The target is an antibiotic biosynthesis monooxygenase from Flavobacteriaceae.

Target sequence: MGLSNCETNKENELLDRISKLENEGQLVVQIAELVIDPNKLEAYTVLLQEGIKASVEIEPGVLSLYAMADKEQPNKITVVEIYAGMAAYESHITSPHFLKYKNGTLAMVESLVLTRTIPIIFAAKSN

Starting nanobody, numbered sequentially along the chain: QVQLVESGGGLVQAGDSLRLSCAASGRTFNLLMAGWFRQALGKEREFVAVINLFDDSTYYTDSVKGRFTISRDNAKNTVYLQMNSLKPEDTAVYYCARYERWTRNYDNLAEKVDYWGQGTQVTVSS

This is the structural model for those sequences.
Amino acid sequence: MGLSNCETNKENELLDRISKLENEGQLVVQIAELVIDPNKLEAYTVLLQEGIKASVEIEPGVLSLYAMADKEQPNKITVVEIYAGMAAYESHITSPHFLKYKNGTLAMVESLVLTRTIPIIFAAKSN
Amino acid sequence: QVQLVESGGGLVQAGDSLRLSCAASGRTFNLLMAGWFRQALGKEREFVAVINLFDDSTYYTDSVKGRFTISRDNAKNTVYLQMNSLKPEDTAVYYCARYERWTRNYDNLAEKVDYWGQGTQVTVSS
Repeated sequence: MGLSNCETNKENELLDRISKLENEGQLVVQIAELVIDPNKLEAYTVLLQEGIKASVEIEPGVLSLYAMADKEQPNKITVVEIYAGMAAYESHITSPHFLKYKNGTLAMVESLVLTRTIPIIFAAKSN
Repeated sequence: QVQLVESGGGLVQAGDSLRLSCAASGRTFNLLMAGWFRQALGKEREFVAVINLFDDSTYYTDSVKGRFTISRDNAKNTVYLQMNSLKPEDTAVYYCARYERWTRNYDNLAEKVDYWGQGTQVTVSS
């Protein structure tokens, strides 16, 4: 391997896979909208971070999990979820690390809405 | 892409019992709550009962408390409504409702329904 631009090709592999799956209608793209008990938000956030990190590290079919809080009501949390397909999604929601998150946070979550979406585009800066 | 099939309705006498069933098929992984509503002739559809499929917590309208029990069998993707001590006032078309959400706020549950069954008639004669 030379010392030149080989690293750029490796950084684009996930986006290429997502683009191919999206173009072929394979992706499962979902938005989770949660309202968290404000008094338990810090504890919830720790468990959410642990669950997301484990999911992305362990499950090759969990392509992206981005979680964010509403700036004015930080107990309102949105998670944008991208899975390689329905089998990957089904495996994820039955995995031990997901169930640890789910069971550990059940009493902290006041509501959850799951919305399946049709993606328009996924883009990220390469460098 | 969820299909719901209700069954168990019919004609009974006051004081009798019936058990309604609502089997879900298709893409059921995101179903998080299930409920029953009813609509009597000439009236608006009204809430009867709901169950949270994560923790089995339940909530009932006042007129059915102590008489009706909502339950589920996860392996069969089926929700039940056991209706005891039926009254003529319980006469209605009963609708299964399924939700791609769960909430501890039970206000306006009809507006939150993602999938409705086609309904099953329950007629209670005096």

All structures and binding effects described here are computed predictions, not laboratory measurements.

## Trial 1: position 32

Predicted binding after p.Leu32Met is weaker. In CDR1, the binder's Leu32 rests against target Leu112 and Leu114, whereas the variant has no reliable placement. Branched leucine may fit this hydrophobic patch better than flexible methionine. The starting nanobody remains the working design.

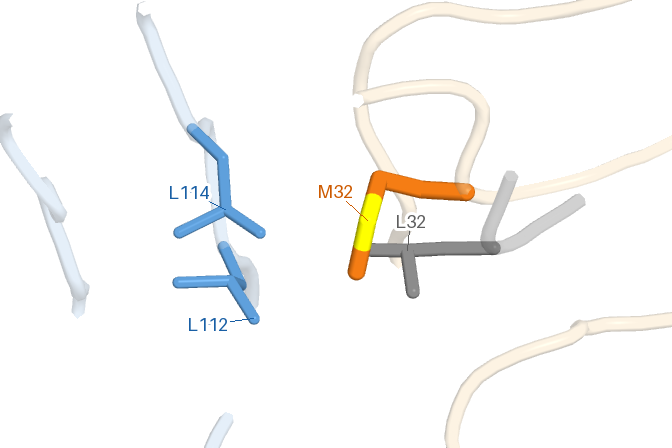
p.Leu32Met is shown beside target Leu112 and Leu114, with the old side chain gray, the new one orange and target residues blue. Here and below, any dashes link polar atoms that lie close in one sampled model; a bond that most other predictions lack is treated as absent in the text.

## Trial 2: positions 29 and 54

With p.Phe29Asn and p.Phe54Tyr present, the binder's hold is predicted to tighten. In CDR1, Phe29 lies against target Met86, Glu90 and Ile93; the polar Asn29 instead meets Tyr89 and hydrogen-bonds to Arg116. In CDR2, Tyr54 keeps the contacts with target Lys102 and Leu106. The new bond may help, but neither edit is tested alone. Both enter the working design.

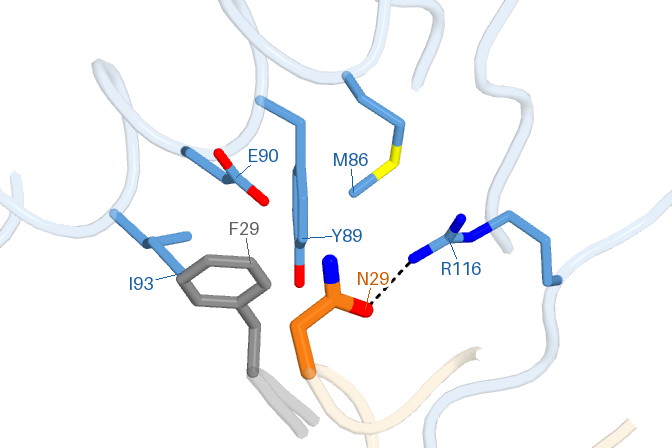
p.Phe29Asn is shown with target Met86, Tyr89, Glu90, Ile93 and Arg116.

## Trial 3: position 102

Between the working design and the p.Trp102Tyr variant, the better predicted binder is the working design. This CDR3 position keeps its backbone bond to target Leu112 and gains a hydrogen bond to Val109, but loses contact with Leu106. The smaller ring probably covers this surface less well.

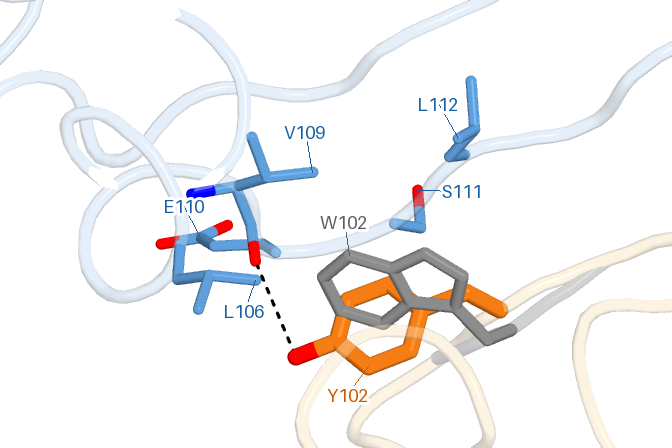
p.Trp102Tyr is shown with target Leu106 and Val109 through Leu112.

## Trial 4: positions 54 and 104

Computed binding for the variant with p.Tyr54Phe and p.Arg104Pro seems far weaker than for the working design. No dependable complex emerges. In CDR3, Arg104 normally hydrogen-bonds to the target backbone at Leu106, Val109 and Glu110. Proline lacks hydrogen-bond donors, a plausible cause, although removing the binder's Tyr54 hydroxyl may contribute.

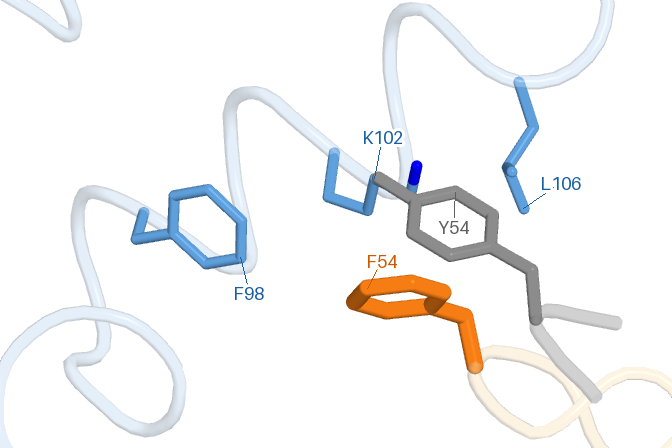
p.Tyr54Phe appears beside target Phe98, Lys102 and Leu106.

## Trial 5: positions 27 and 32

Here p.Arg27Ser with p.Leu32Ile sharply lowers predicted binding. Serine removes a CDR1 positive charge near target Arg116, yet the binder cannot be placed with confidence. Isoleucine branches closer to the backbone and may fit target Leu112 and Leu114 poorly, though either edit could be responsible.

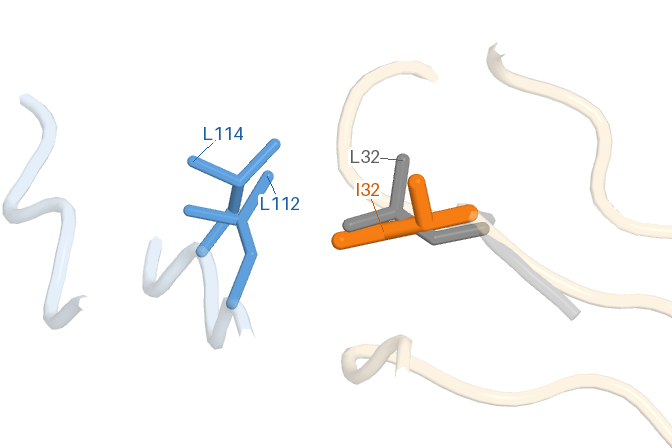
p.Leu32Ile appears beside target Leu112 and Leu114.

## Trial 6: positions 27 and 104

Compared with the working design, p.Arg27Met with p.Arg104Ile produces looser modelled binding. Met27 touches target Arg116 without the like charge. Ile104 keeps the backbone bond to target Glu110 but loses those to Leu106 and Val109, which may outweigh any relief of repulsion.

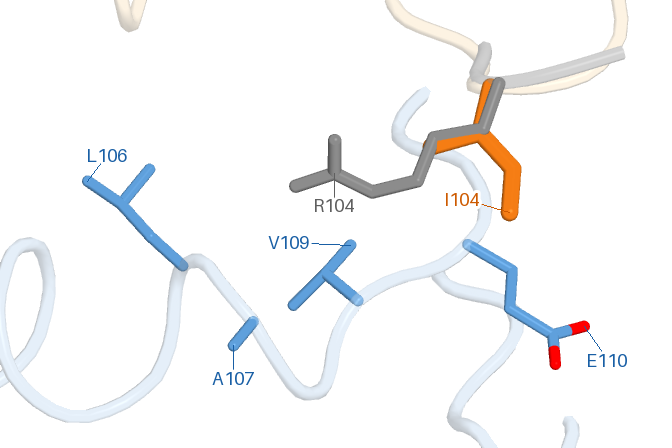
p.Arg104Ile is shown with target Leu106, Ala107, Val109 and Glu110.

## Trial 7: position 29

Binding after p.Asn29Tyr is predicted to be weaker. Tyr29 leans on target Arg116 without asparagine's hydrogen bond or its contact with Tyr89. The binder's Asn30 also trades bonds with target Gln30 and Tyr89 for one to the Leu114 backbone. A compact amide appears to suit position 29 better than a ring.

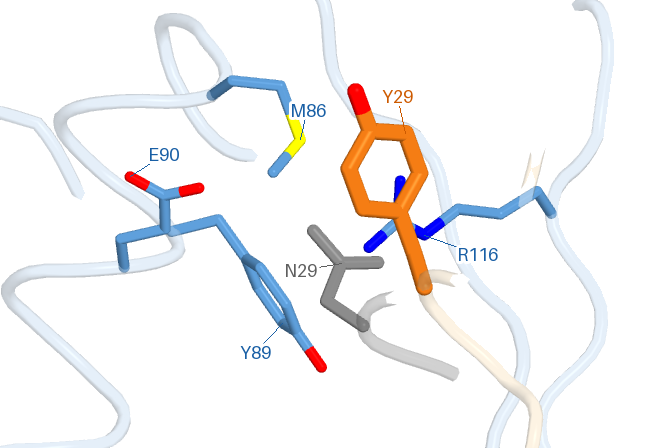
p.Asn29Tyr appears among target Met86, Tyr89, Glu90 and Arg116.

## Trial 8: position 103

Provided p.Thr103Met is present, the binder's hold is expected to loosen. Either side chain at this CDR3 position only grazes target Glu110 and Ser111, so local contacts do not explain the loss. Elsewhere, the binder's Asn30 switches partners as in trial 7, and Trp102 leaves target Ser111.

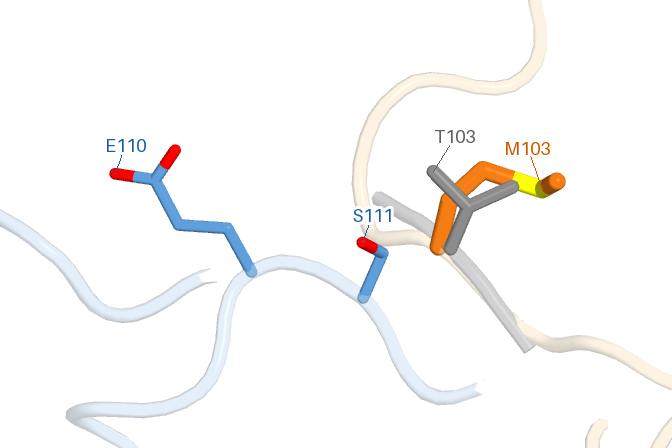
p.Thr103Met is drawn beside target Glu110 and Ser111.

## Trial 9: position 55

Of the p.Asp55Asn variant and the working design, the latter is by far the better predicted binder. This CDR2 position touches target Leu106 either way, while the binder's Asn30 loses its bond to target Tyr89. The negative charge may matter, but the contacts do not account for so large a drop.

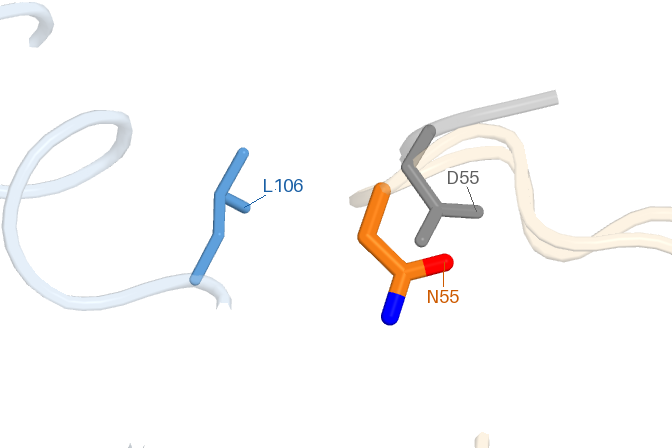
p.Asp55Asn is drawn beside target Leu106.

## Trial 10: position 54

Modelled binding strength for p.Tyr54Arg seems lower than for the working design. Arg54 exchanges contact with target Leu106 for Leu112 and stays against Lys102. Bringing two positive side chains together is a likely cost.

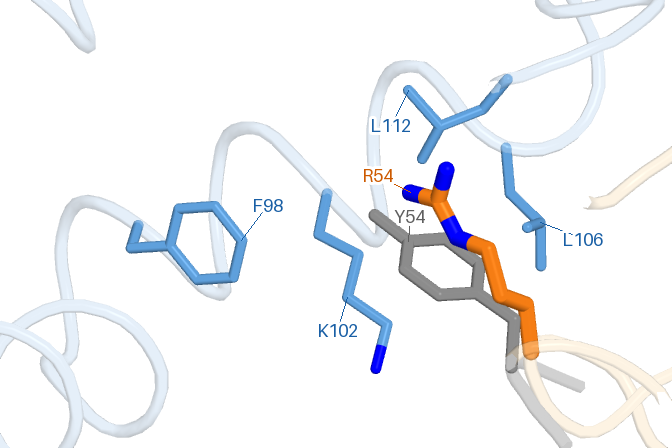
p.Tyr54Arg is shown with target Phe98, Lys102, Leu106 and Leu112.

## Trial 11: positions 55 and 102

Here p.Asp55Gly with p.Trp102Tyr greatly lowers computed binding. No trustworthy bound arrangement is found. Glycine removes a side chain that touches target Leu106. Since the tyrosine edit alone costs less in trial 3, losing the binder's Asp55 probably adds to the damage.

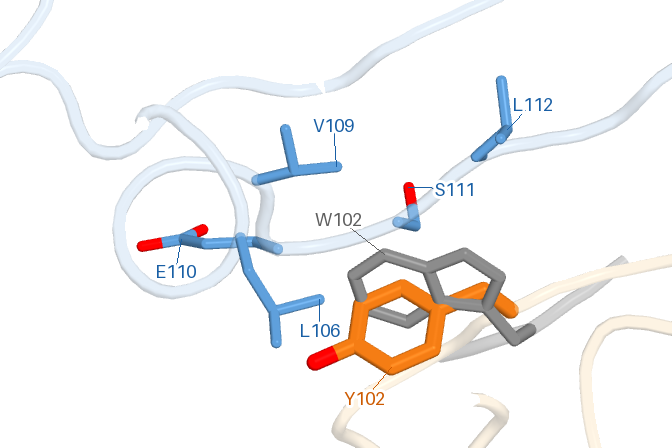
p.Trp102Tyr appears with target Leu106 and Val109 through Leu112.

## Trial 12: position 54

Relative to the working design, p.Tyr54Asp produces tighter predicted binding. Asp54 gives up contact with target Leu106 but forms a salt bridge with Lys102. Together with the loss on introducing arginine, this suggests that complementary charge matters more here than bulk. The edit is carried forward.

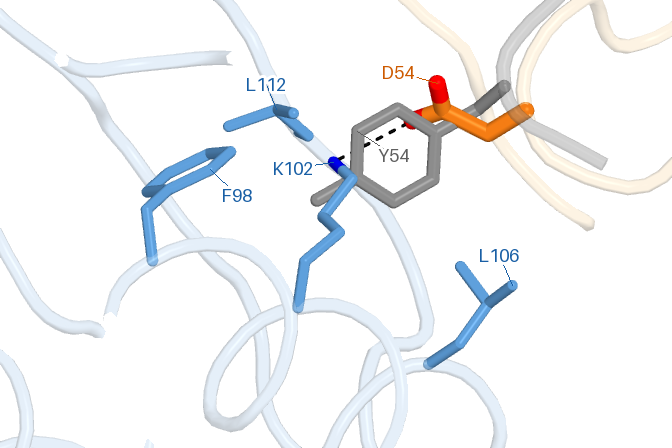
p.Tyr54Asp is shown with target Phe98, Lys102, Leu106 and Leu112.

## Trial 13: position 102

Computed binding after p.Trp102Tyr, now alongside Asp54, is much weaker. Tyrosine retains contact with target Val109 and Leu112, including the backbone bond, but loses Glu110 and Ser111. Tryptophan's broader ring again seems to supply coverage that tyrosine cannot.

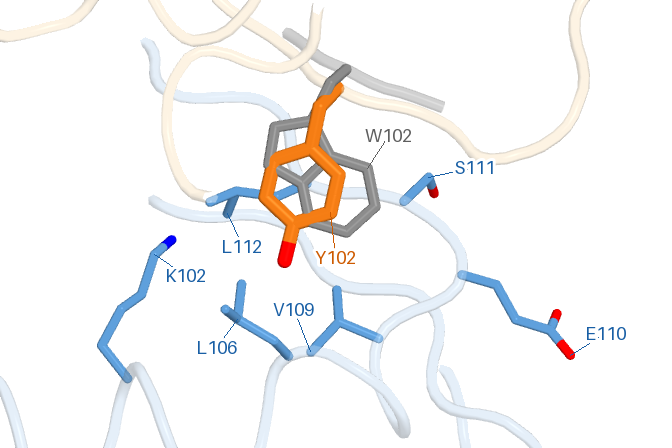
p.Trp102Tyr is drawn with target Lys102, Leu106 and Val109 through Leu112.

## Trial 14: position 101

With p.Arg101Leu in CDR3, the binder's hold is predicted to loosen markedly. Both side chains lie against target Val113, and the binder's Arg104 merely stops resting on target Glu110. These contacts leave the large loss unexplained, though arginine's charge or reach may matter.

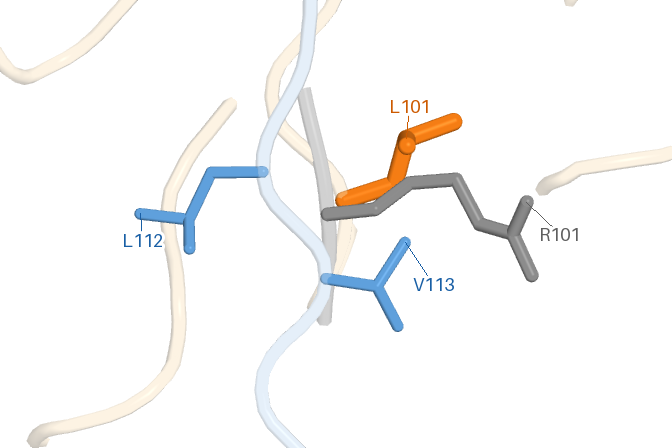
p.Arg101Leu appears beside target Leu112 and Val113.

## Trial 15: positions 30 and 54

Between the variant carrying p.Asn30Asp and p.Asp54Gly and the working design, predictions strongly favor the working design. The variant's placement is uncertain. Glycine cannot form the salt bridge to target Lys102, and a charged Asp30 may disturb bonds to target Gln30 and Tyr89. The two effects cannot be separated.

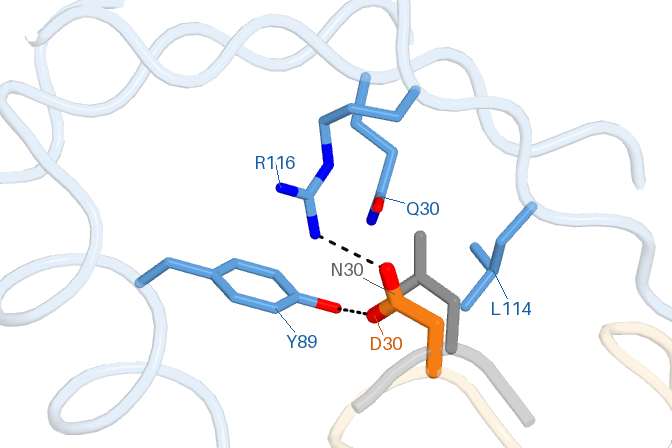
p.Asn30Asp is shown with target Gln30, Tyr89, Leu114 and Arg116.

## Trial 16: position 100

Predicted binding strength for p.Glu100Arg seems higher than for the working design. This CDR3 position keeps its backbone bond to target Leu114, so the benefit may be indirect. The binder's Asn29 gains a hydrogen bond to target Glu90, and its Arg27 no longer sits near target Arg116. Binder Asn30 now touches Arg116 and loses its bonds to target Gln30 and Tyr89, suggesting that those are dispensable. The edit joins the working design.

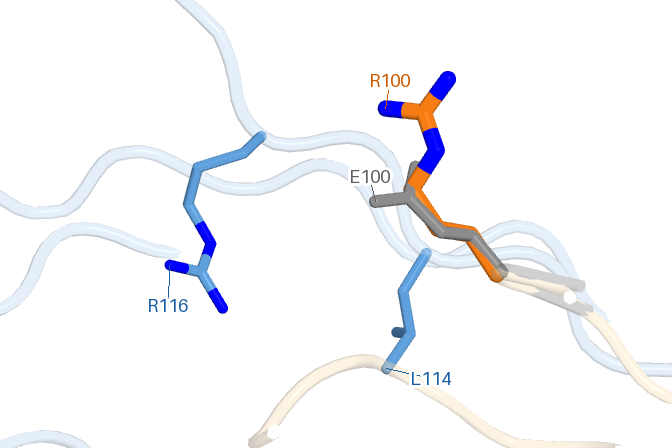
p.Glu100Arg is drawn beside target Leu114 and Arg116.

## Trial 17: positions 30 and 102

Here p.Asn30Val with p.Trp102Tyr lowers modelled binding steeply. The binder docks differently: Val30 loses target Leu114 and only brushes Arg116, Thr117 and Ile118, while Tyr102 bonds to the backbone of target Leu114 instead of Leu112. The tyrosine edit is already costly alone, so valine's share is unclear.

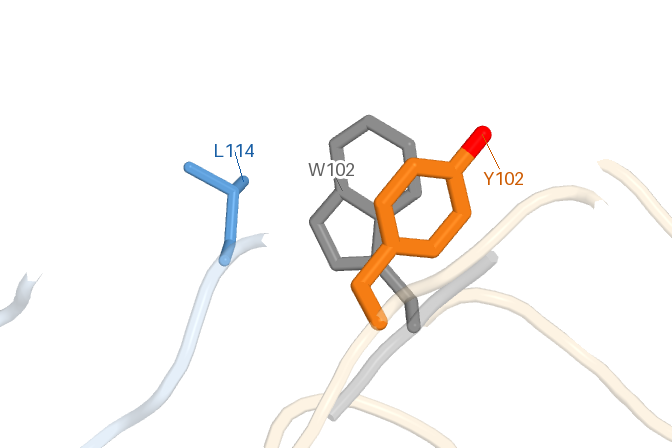
p.Trp102Tyr is shown near target Leu114, with the old binder laid onto the new pose.

## Trial 18: positions 32 and 101

Against the working design, p.Leu32Met with p.Arg101Val produces far looser predicted binding. The original residues cover target Leu112, Val113 and Leu114, whereas the variant yields no credible complex. Trials 1 and 14 suggest that both edits could contribute.

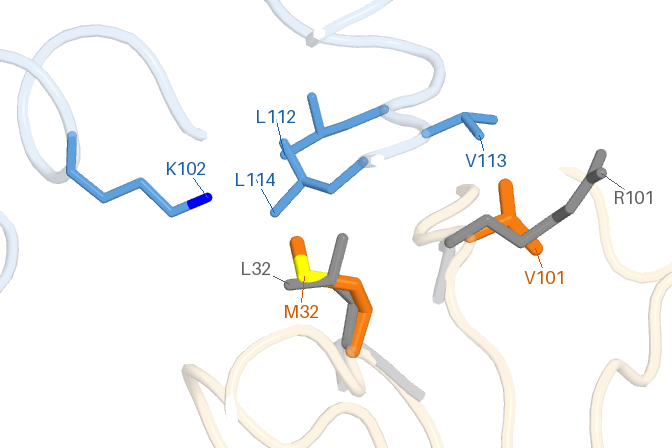
p.Leu32Met and p.Arg101Val appear with target Lys102 and Leu112 through Leu114.

## Final design and target preferences

The best design carries p.Phe29Asn, p.Phe54Asp (by way of tyrosine) and p.Glu100Arg. It is predicted to bind far better than the starting nanobody, with moderate confidence in the modelled interface.

Final sequence: QVQLVESGGGLVQAGDSLRLSCAASGRTNNLLMAGWFRQALGKEREFVAVINLDDDSTYYTDSVKGRFTISRDNAKNTVYLQMNSLKPEDTAVYYCARYRRWTRNYDNLAEKVDYWGQGTQVTVSS

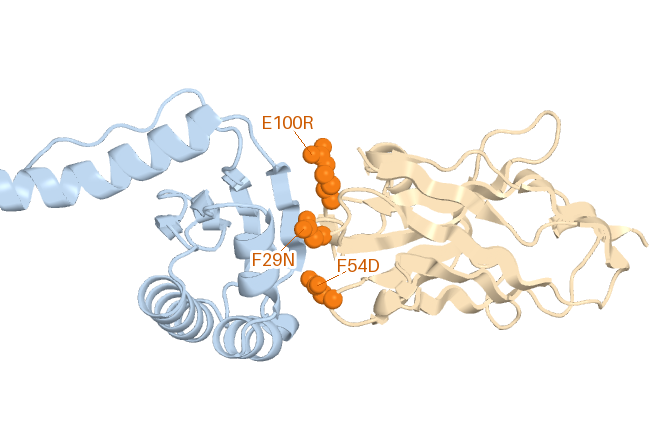
The final complex shows the target in pale blue and the binder in pale orange, with side chains that differ from the start as orange spheres.

The predictions favor a binder whose CDR3 backbone, at positions 100, 102 and 104, pairs with the target strand at Leu114, Leu112 and Glu110. Around this pairing, they prefer the broad ring of Trp102, Leu32 against the two target leucines, Arg101 over target Val113, and Arg104 bonding to the target backbone. Arginine also outperforms glutamate at binder position 100, for less obvious reasons.

Toward the target helices, the favored binder residues are small and polar: Asp54 opposite target Lys102, Asp55 beside it, and Asn29 bridging target Glu90 and the strand residue Arg116. Binder Asn30 is best retained, although it is only tested in paired edits.

The predictions disfavor tyrosine at binder positions 29 and 102, methionine at 32 and 103, positive charge at 54, and loss of the charged side chains at 55, 101 and probably 104.